Designing a nanobody against a FimD/PapC C-terminal domain

The target is a FimD/PapC C-terminal domain-containing protein from Citrobacter freundii. FimD and PapC are ushers, outer-membrane proteins that assemble bacterial pili.

Target sequence: MVPRDGAVVKVTFATQQGQSVFVTLRRSDNSFIPLGANILNEQGESVGAMGQAGRAFLRGIEQRGSLKVIWGSDAASYCDVSYQIPDAPAMIGKSIRLETLICQMPGAGK

Starting nanobody: EVQLVESGGGVVQPGGSLRLSCVASRIIDDPFARAWYRQTPGNQRDWLATIIDFGLPMYADSVKGRFTVSRDNAKNTVYLQMNSLRPEDTALYYCRDAKNGYWGQGTLVTVSS

Computed backbone of the complex, before any changes:
Amino acid sequence: MVPRDGAVVKVTFATQQGQSVFVTLRRSDNSFIPLGANILNEQGESVGAMGQAGRAFLRGIEQRGSLKVIWGSDAASYCDVSYQIPDAPAMIGKSIRLETLICQMPGAGK
Amino acid sequence: EVQLVESGGGVVQPGGSLRLSCVASRIIDDPFARAWYRQTPGNQRDWLATIIDFGLPMYADSVKGRFTVSRDNAKNTVYLQMNSLRPEDTALYYCRDAKNGYWGQGTLVTVSS
């Protein structure tokens, strides 16, 4: 972003202002999340979909919260991930880049 | 251009129950999640509950244990069962297609003695 843009995008509300977030998600059972899996926020609103190699492009997420990643029609076909965008996050272009996060499968203690 | 139509609102005494319905006017191509919100005058819409197409519900803390969301995919309908109603539940209740962003027009619930 060029320096003449004096508006500082607040990390707390960056995604509500159209900023996107790149993240890598991995399942807690060491398998890949299927391509195209839907990603929902805590209110069940869609915020993106799974891309290749466990990478996701998310919009409209809060600075911290939980996501539900869903790839099937049954109760065993989802996982949950907690996230927190740091106050000074790493960037890639105009997008926030988060570290790899672990998506917890239902009943993962087994 | 999908229409969501809420119904089942009305006047009920405190402690009473109501069941709201939300019918989509046609099958939404990928209707992954349907949500319920409510709004009181002068306030933003508050999220209450969401149900995913295979029946997984999510609830706001404020309504857990009192409200139950469910769906009947054959009827293209989502329900909100509201129990133990209180005067502060008085609001306009909206249905939302959480993936595509469609809103219904709302159904009014009034809880008063």

Both chains are numbered sequentially, without antibody numbering. The target's site includes strand residues N38, L40, K68, I70 and Y78, and two loop stretches, E42 to S46 and W71 to S73. The binder initially meets it with all three CDRs and with framework residues Y37 and W47.

Every structure and every change in binding here comes from computation, not experiment. Edits always refer to the binder, and each variant is compared with the reference, the best design up to that point.

The first variant is P31I/D53T. Neither P31 in CDR1 nor D53 in CDR2 keeps steady contact with the target. All told, this variant is predicted to bind more strongly, and it becomes the reference. The pose shifts, but neither new residue makes a steady contact, so the contacts do not explain the gain.

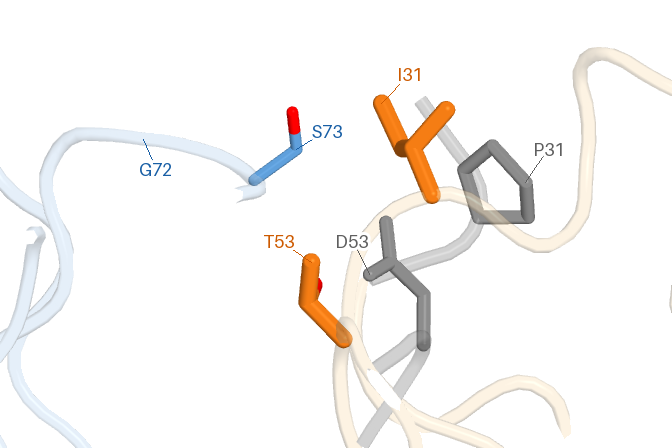
P31I/D53T near target G72 and S73, with old side chains gray, new ones orange and target residues blue. Dashes in these pictures mark polar contacts in a single prediction; the discussion ignores those that don't recur across predictions.

Next is L56V/R96N. L56 in CDR2 rests against target K68 and Y78, and R96 in CDR3 forms a salt bridge with target E45. If the binder takes on these edits, its engagement will likely be greatly impaired, so the reference stays. No reliable pose emerges. Asparagine cannot replace the positive charge and valine has less reach than leucine, so either could be responsible.

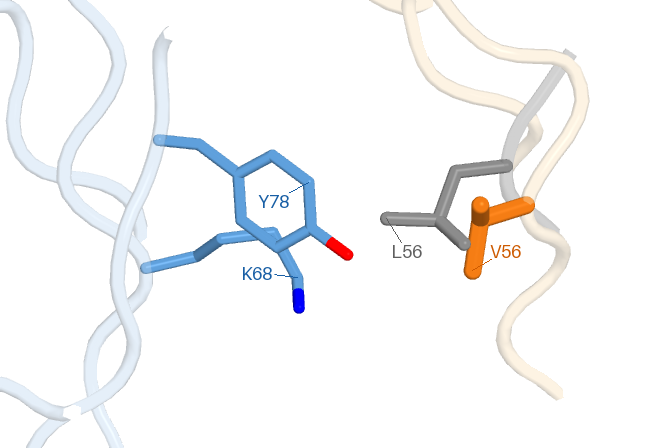
L56V beside target K68 and Y78.

In A33L/I52P/T53F, A33 in CDR1 grazes target G44, I52 in CDR2 lies against target I70, and T53 has no steady partner. The takeaway is that predicted binding deteriorates sharply, and the edits are dropped. The binder cannot be placed with confidence. Proline may distort CDR2, or the two larger side chains may crowd the interface.

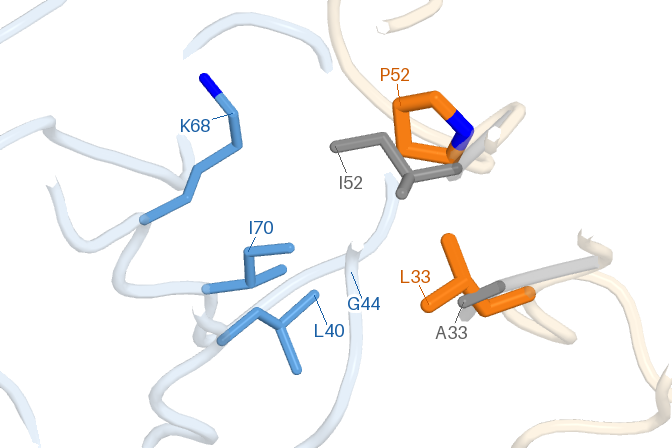
A33L and I52P with target L40, G44, K68 and I70.

I52V/L56N changes the residues touching target I70 and target K68 and Y78, respectively. With this pair, the binder is expected to hold the target far less firmly, and the reference stands. Its position becomes uncertain. Valine removes a carbon and asparagine adds polarity, which plausibly weakens the nonpolar contact made by CDR2.

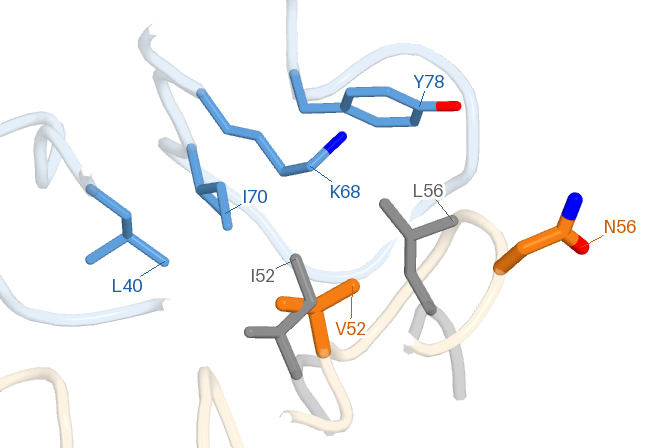
I52V/L56N with target L40, K68, I70 and Y78.

L56M/M58H pairs an edit beside target K68 and Y78 with one at M58, a CDR2 residue lying across target E42, G44 and K68. Overall, the variant is predicted to bind much more weakly and is set aside. There is no dependable pose to inspect. Methionine lacks leucine's branched shape, while histidine puts a polar ring in place of a flexible chain, and either may fit poorly.

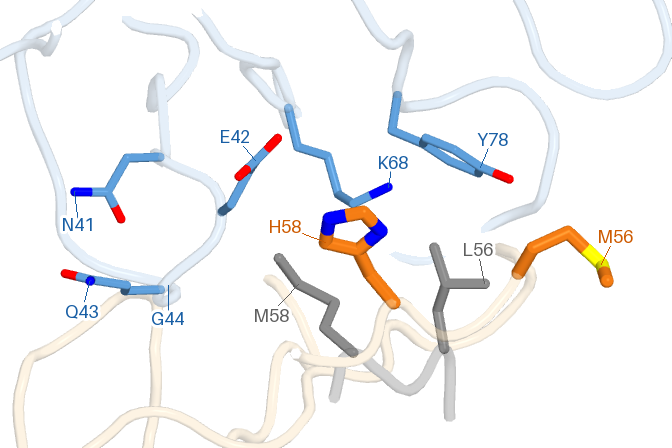
L56M/M58H with target E42, Q43, G44, K68 and Y78.

Now consider F32K/T53Y/L56I. F32 in CDR1 touches target N38, T53 makes no steady contact, and L56 meets target K68 and Y78. With these edits in place, engagement will likely be severely impaired, and none is kept. The model settles on no clear arrangement. Even isoleucine moves a branch point, but the charge at 32 or the ring at 53 could equally be the cause.

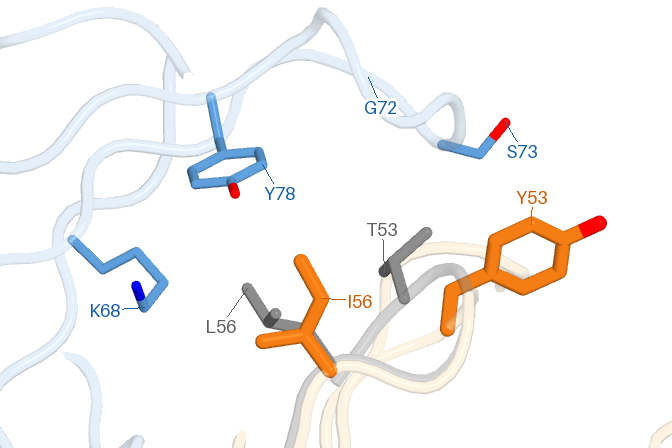
T53Y and L56I with target K68, G72, S73 and Y78.

In F54W/A98R, F54 in CDR2 covers target S73, D74, A75 and Y78, while A98 in CDR3 sits against target E45. Here, predicted binding deteriorates greatly, leaving the reference unchanged. No trustworthy pose is found. Arginine might seem a natural partner for that glutamate, but both replacements are larger and may lack room.

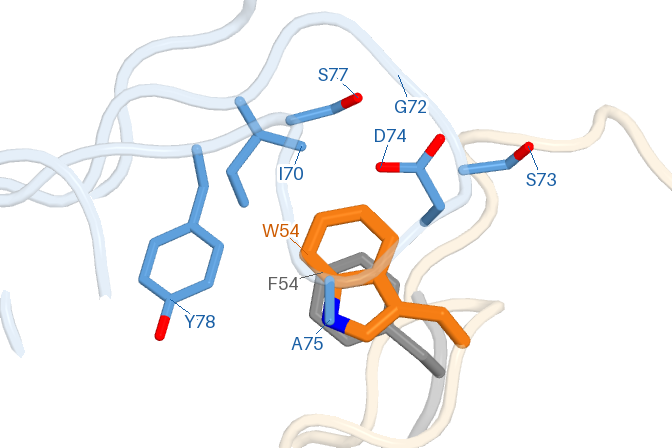
F54W with target I70, S73, D74, A75 and Y78.

F32H/G55R/K99Q edits each CDR once. F32 contacts target N38, whereas G55 and K99 have no steady partners in this reference. The edited binder is expected to hold the target far less firmly and is discarded. Its placement is unresolved. Making position 32 more polar may be costly, though three simultaneous edits cannot establish that.

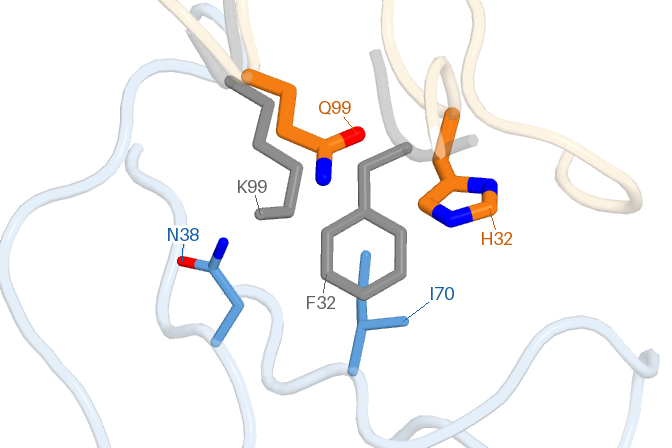
F32H and K99Q near target N38 and I70.

The next variant is D30E/M58L. D30 in CDR1 has no steady contact, and M58 lies across target E42, G44 and K68. Taken together, the edits are predicted to strengthen binding, giving a new reference. The pose moves. E30 has no steady partner, L58 only brushes target E42, Q43, G44 and K68, and binder L56 loses target Y78. These lighter contacts offer no clear reason for the improvement.

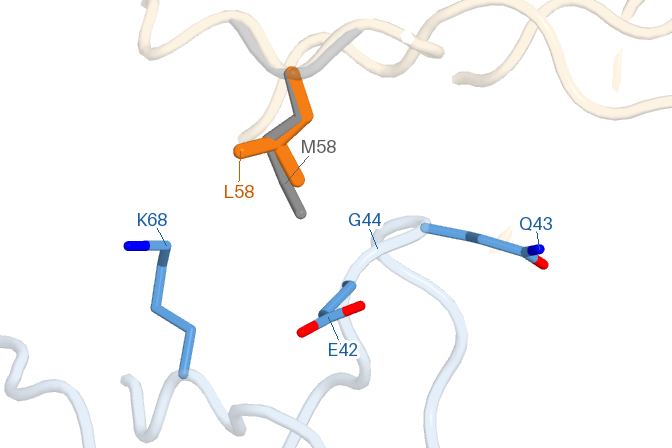
M58L with target E42, Q43, G44 and K68.

G55R/A98N replaces a glycine without steady contacts and the alanine against target E45. If the binder adopts both, engagement will likely be badly impaired, so neither is retained. No convincing pose results. The larger, polar asparagine may disturb the fit around target E45, but its effect cannot be separated from the arginine's.

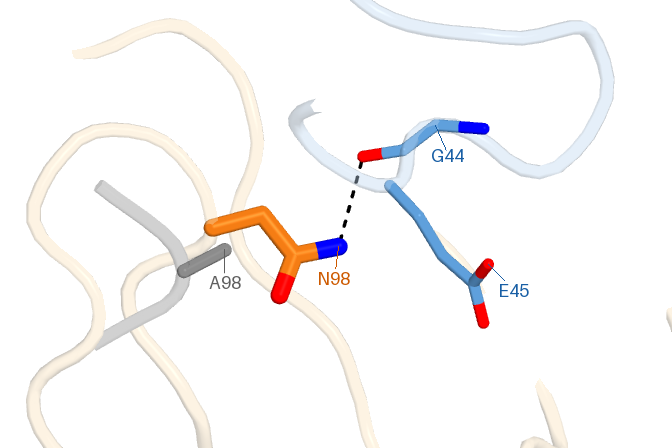
A98N beside target G44 and E45.

A98N/K99Q changes that same alanine beside target E45, along with K99, which now just reaches target N38. The upshot is that predicted binding deteriorates, and the reference stays. In a shifted pose, N98 still touches target E45 and hydrogen bonds to the backbone of target G44, while Q99 has no steady contact. Binder R96 stops nestling against target E45, so the new bond may come at a neighbor's expense.

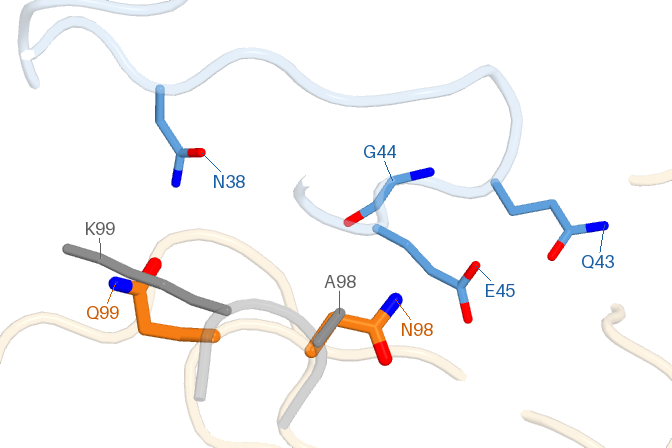
A98N/K99Q with target N38, Q43, G44 and E45.

In A33P/F54E/K99Q, A33 grazes target G44, F54 covers target S73, D74, A75 and Y78, and K99 lightly touches target N38. With these edits, the binder is expected to hold the target more firmly, and this becomes the reference. The pose shifts, P33 sits against target L40 and G44, and Q99 hydrogen bonds to target N38 and S46. E54 has no steady contact, but binder I31 gains target G72 and S73, and binder L56 trades target K68 for Y78. The new contacts plausibly outweigh the lost ring. Q99 made no such bonds in the previous variant, so its value seems to depend on context.

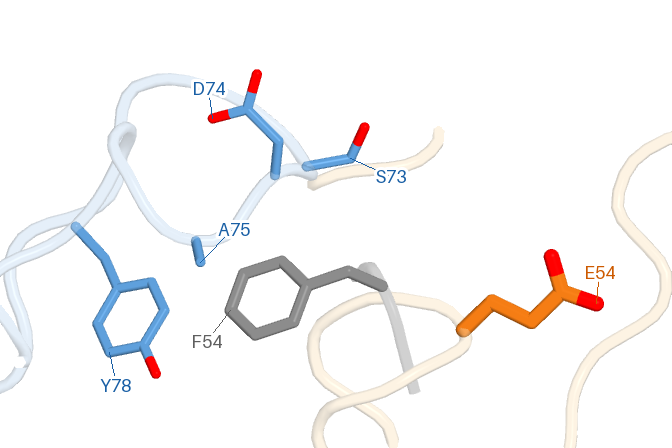
F54E near target S73, D74, A75 and Y78.

Next comes T53N/A98N. T53 now touches target S73, and A98 lies against target E45 while sharing a backbone hydrogen bond with target S46. All told, the variant is predicted to bind far more weakly and is dropped. The pose shifts, but both new residues keep those contacts, and N98 adds hydrogen bonds to the backbone of target Q43 and G44. Again binder R96 loses its close fit against target E45, suggesting that extra hydrogen bonds do not repay the disturbance.

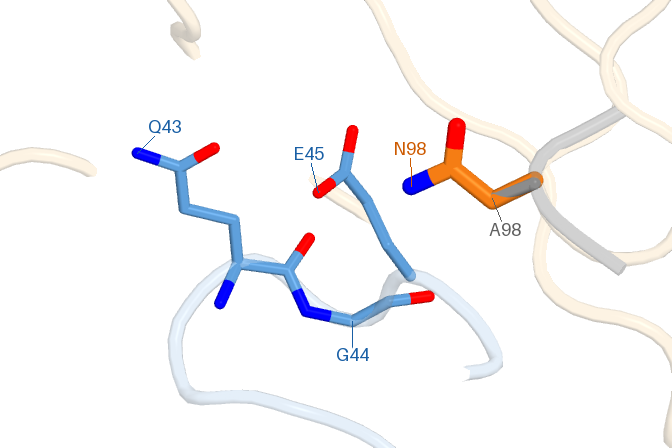
A98N with target Q43, G44 and E45.

P33W/I52V/L56F alters three nonpolar contacts: P33 with target L40 and G44, I52 with target L40, K68 and I70, and L56 with target Y78. If the binder takes these on, engagement will likely be greatly impaired, so the reference holds. The complex has no well-defined pose. All three replacements are hydrophobic, which suggests that size and shape matter as well.

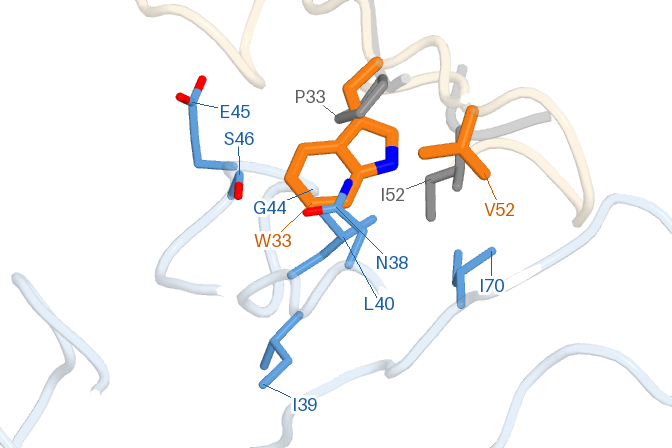
P33W and I52V with target N38, L40, G44 and I70.

P33R/L56P replaces the proline against target L40 and G44 and the leucine against target Y78. The takeaway is a steep fall in predicted binding, and the pair is discarded. The binder's placement is unreliable. Arginine brings bulk and charge to a small nonpolar contact, and proline may bend CDR2 unfavorably.

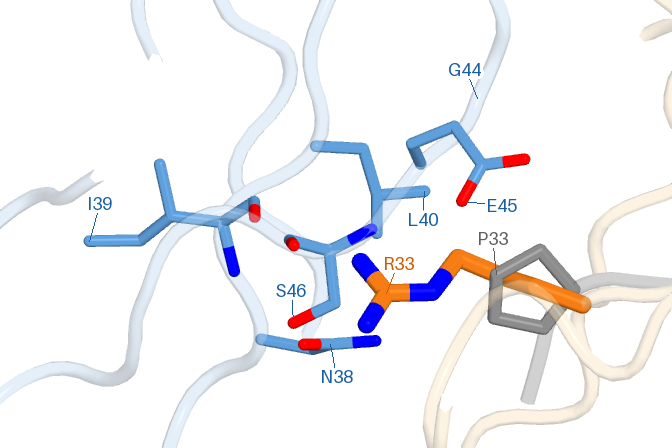
P33R with target N38, L40, G44 and S46.

In I31L/P33L/L56P, I31 lies along target W71, G72 and S73, P33 meets target L40 and G44, and L56 meets target Y78. With this set, the binder is expected to hold far less firmly, and nothing carries forward. No clear pose emerges. Leucine at 33 and proline at 56 have each appeared in another much weaker variant, making both suspects without clearing I31L.

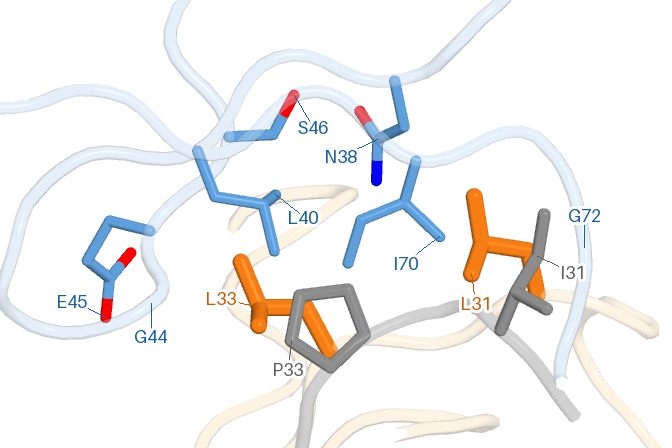
I31L and P33L with target N38, L40, G44, I70 and G72.

R34I/G55R changes a CDR1 residue and a CDR2 residue, neither in steady contact with the target. On balance, the variant is predicted to bind more strongly and becomes the reference. I34 has no steady partner and R55 only skims target S73. As the pose shifts, binder E30 comes against target S73 and hydrogen bonds to it, while binder P33 loosens from target G44. The benefit may therefore be indirect. G55R also appeared in two much weaker variants, so their other edits or their different reference probably mattered.

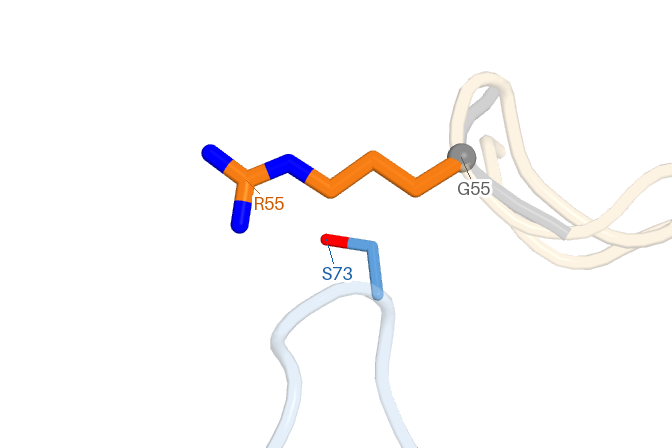
G55R beside target S73.

In P33E/R96K, P33 lightly touches target N38, L40 and G44, and R96 lies against target E45 in a salt bridge. If the binder takes on this pair, engagement will likely be severely impaired, and the reference stays. No pose is dependable. Lysine keeps the charge but lacks arginine's flat, multi-point bonding group, and glutamate at 33 may be unwelcome near a leucine and an acidic loop.

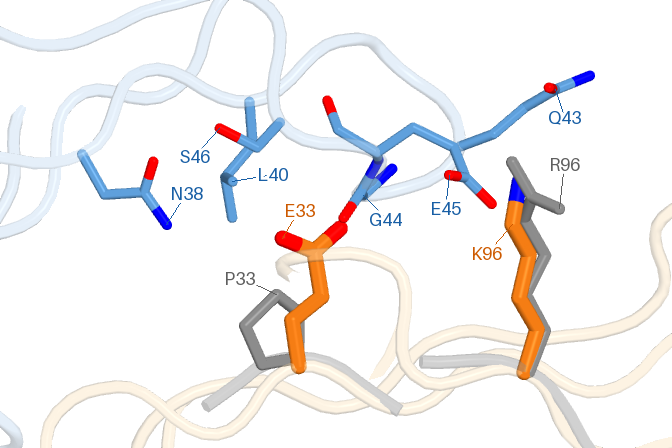
P33E/R96K with target N38, L40, G44 and E45.

The best design overall carries D30E/P31I/A33P/R34I/D53T/F54E/G55R/M58L/K99Q. It is predicted to bind far better than the start, with a confidently modelled interface.

Final nanobody: EVQLVESGGGVVQPGGSLRLSCVASRIIDEIFPIAWYRQTPGNQRDWLATIITERLPLYADSVKGRFTVSRDNAKNTVYLQMNSLRPEDTALYYCRDAQNGYWGQGTLVTVSS

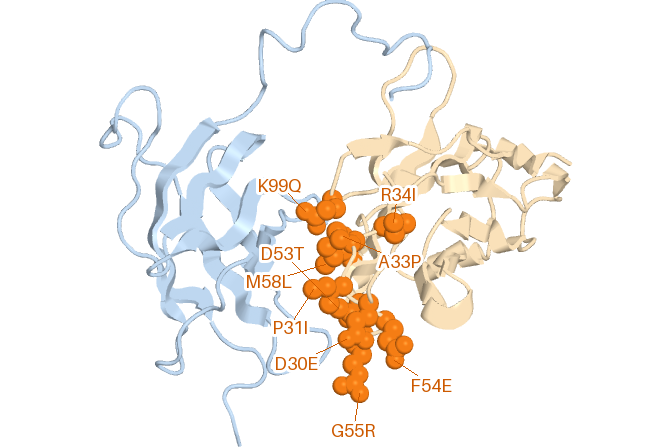
The final complex, with the target pale blue, the binder pale orange and side chains that differ from the start as orange spheres.

What does this target want? The predictions favor a polar grip on its E42 to S46 loop. Binder R96 supplies a salt bridge to target E45, and binder Y37 a hydrogen bond. Binder W47 and T50 bond to the backbone of target Q43, a small alanine at 98 fits against target E45, and glutamine at 99 links target N38 and S46.

Beside that grip, they favor closely fitted aliphatic side chains: binder I52 against target L40 and K68, binder L56 against target Y78, and binder I31 along target I70 to S73. Binder E30 and T53 add polar side chains at target S73.

The predictions disfavor replacing binder F32, I52, L56 or R96, enlarging A98, putting aromatic rings at 53, or placing bulky or charged residues at 33. No edit was tried alone, so these cautions are inferences from combinations. The predicted gains come with repositioning of the binder that leaves those key residues in place.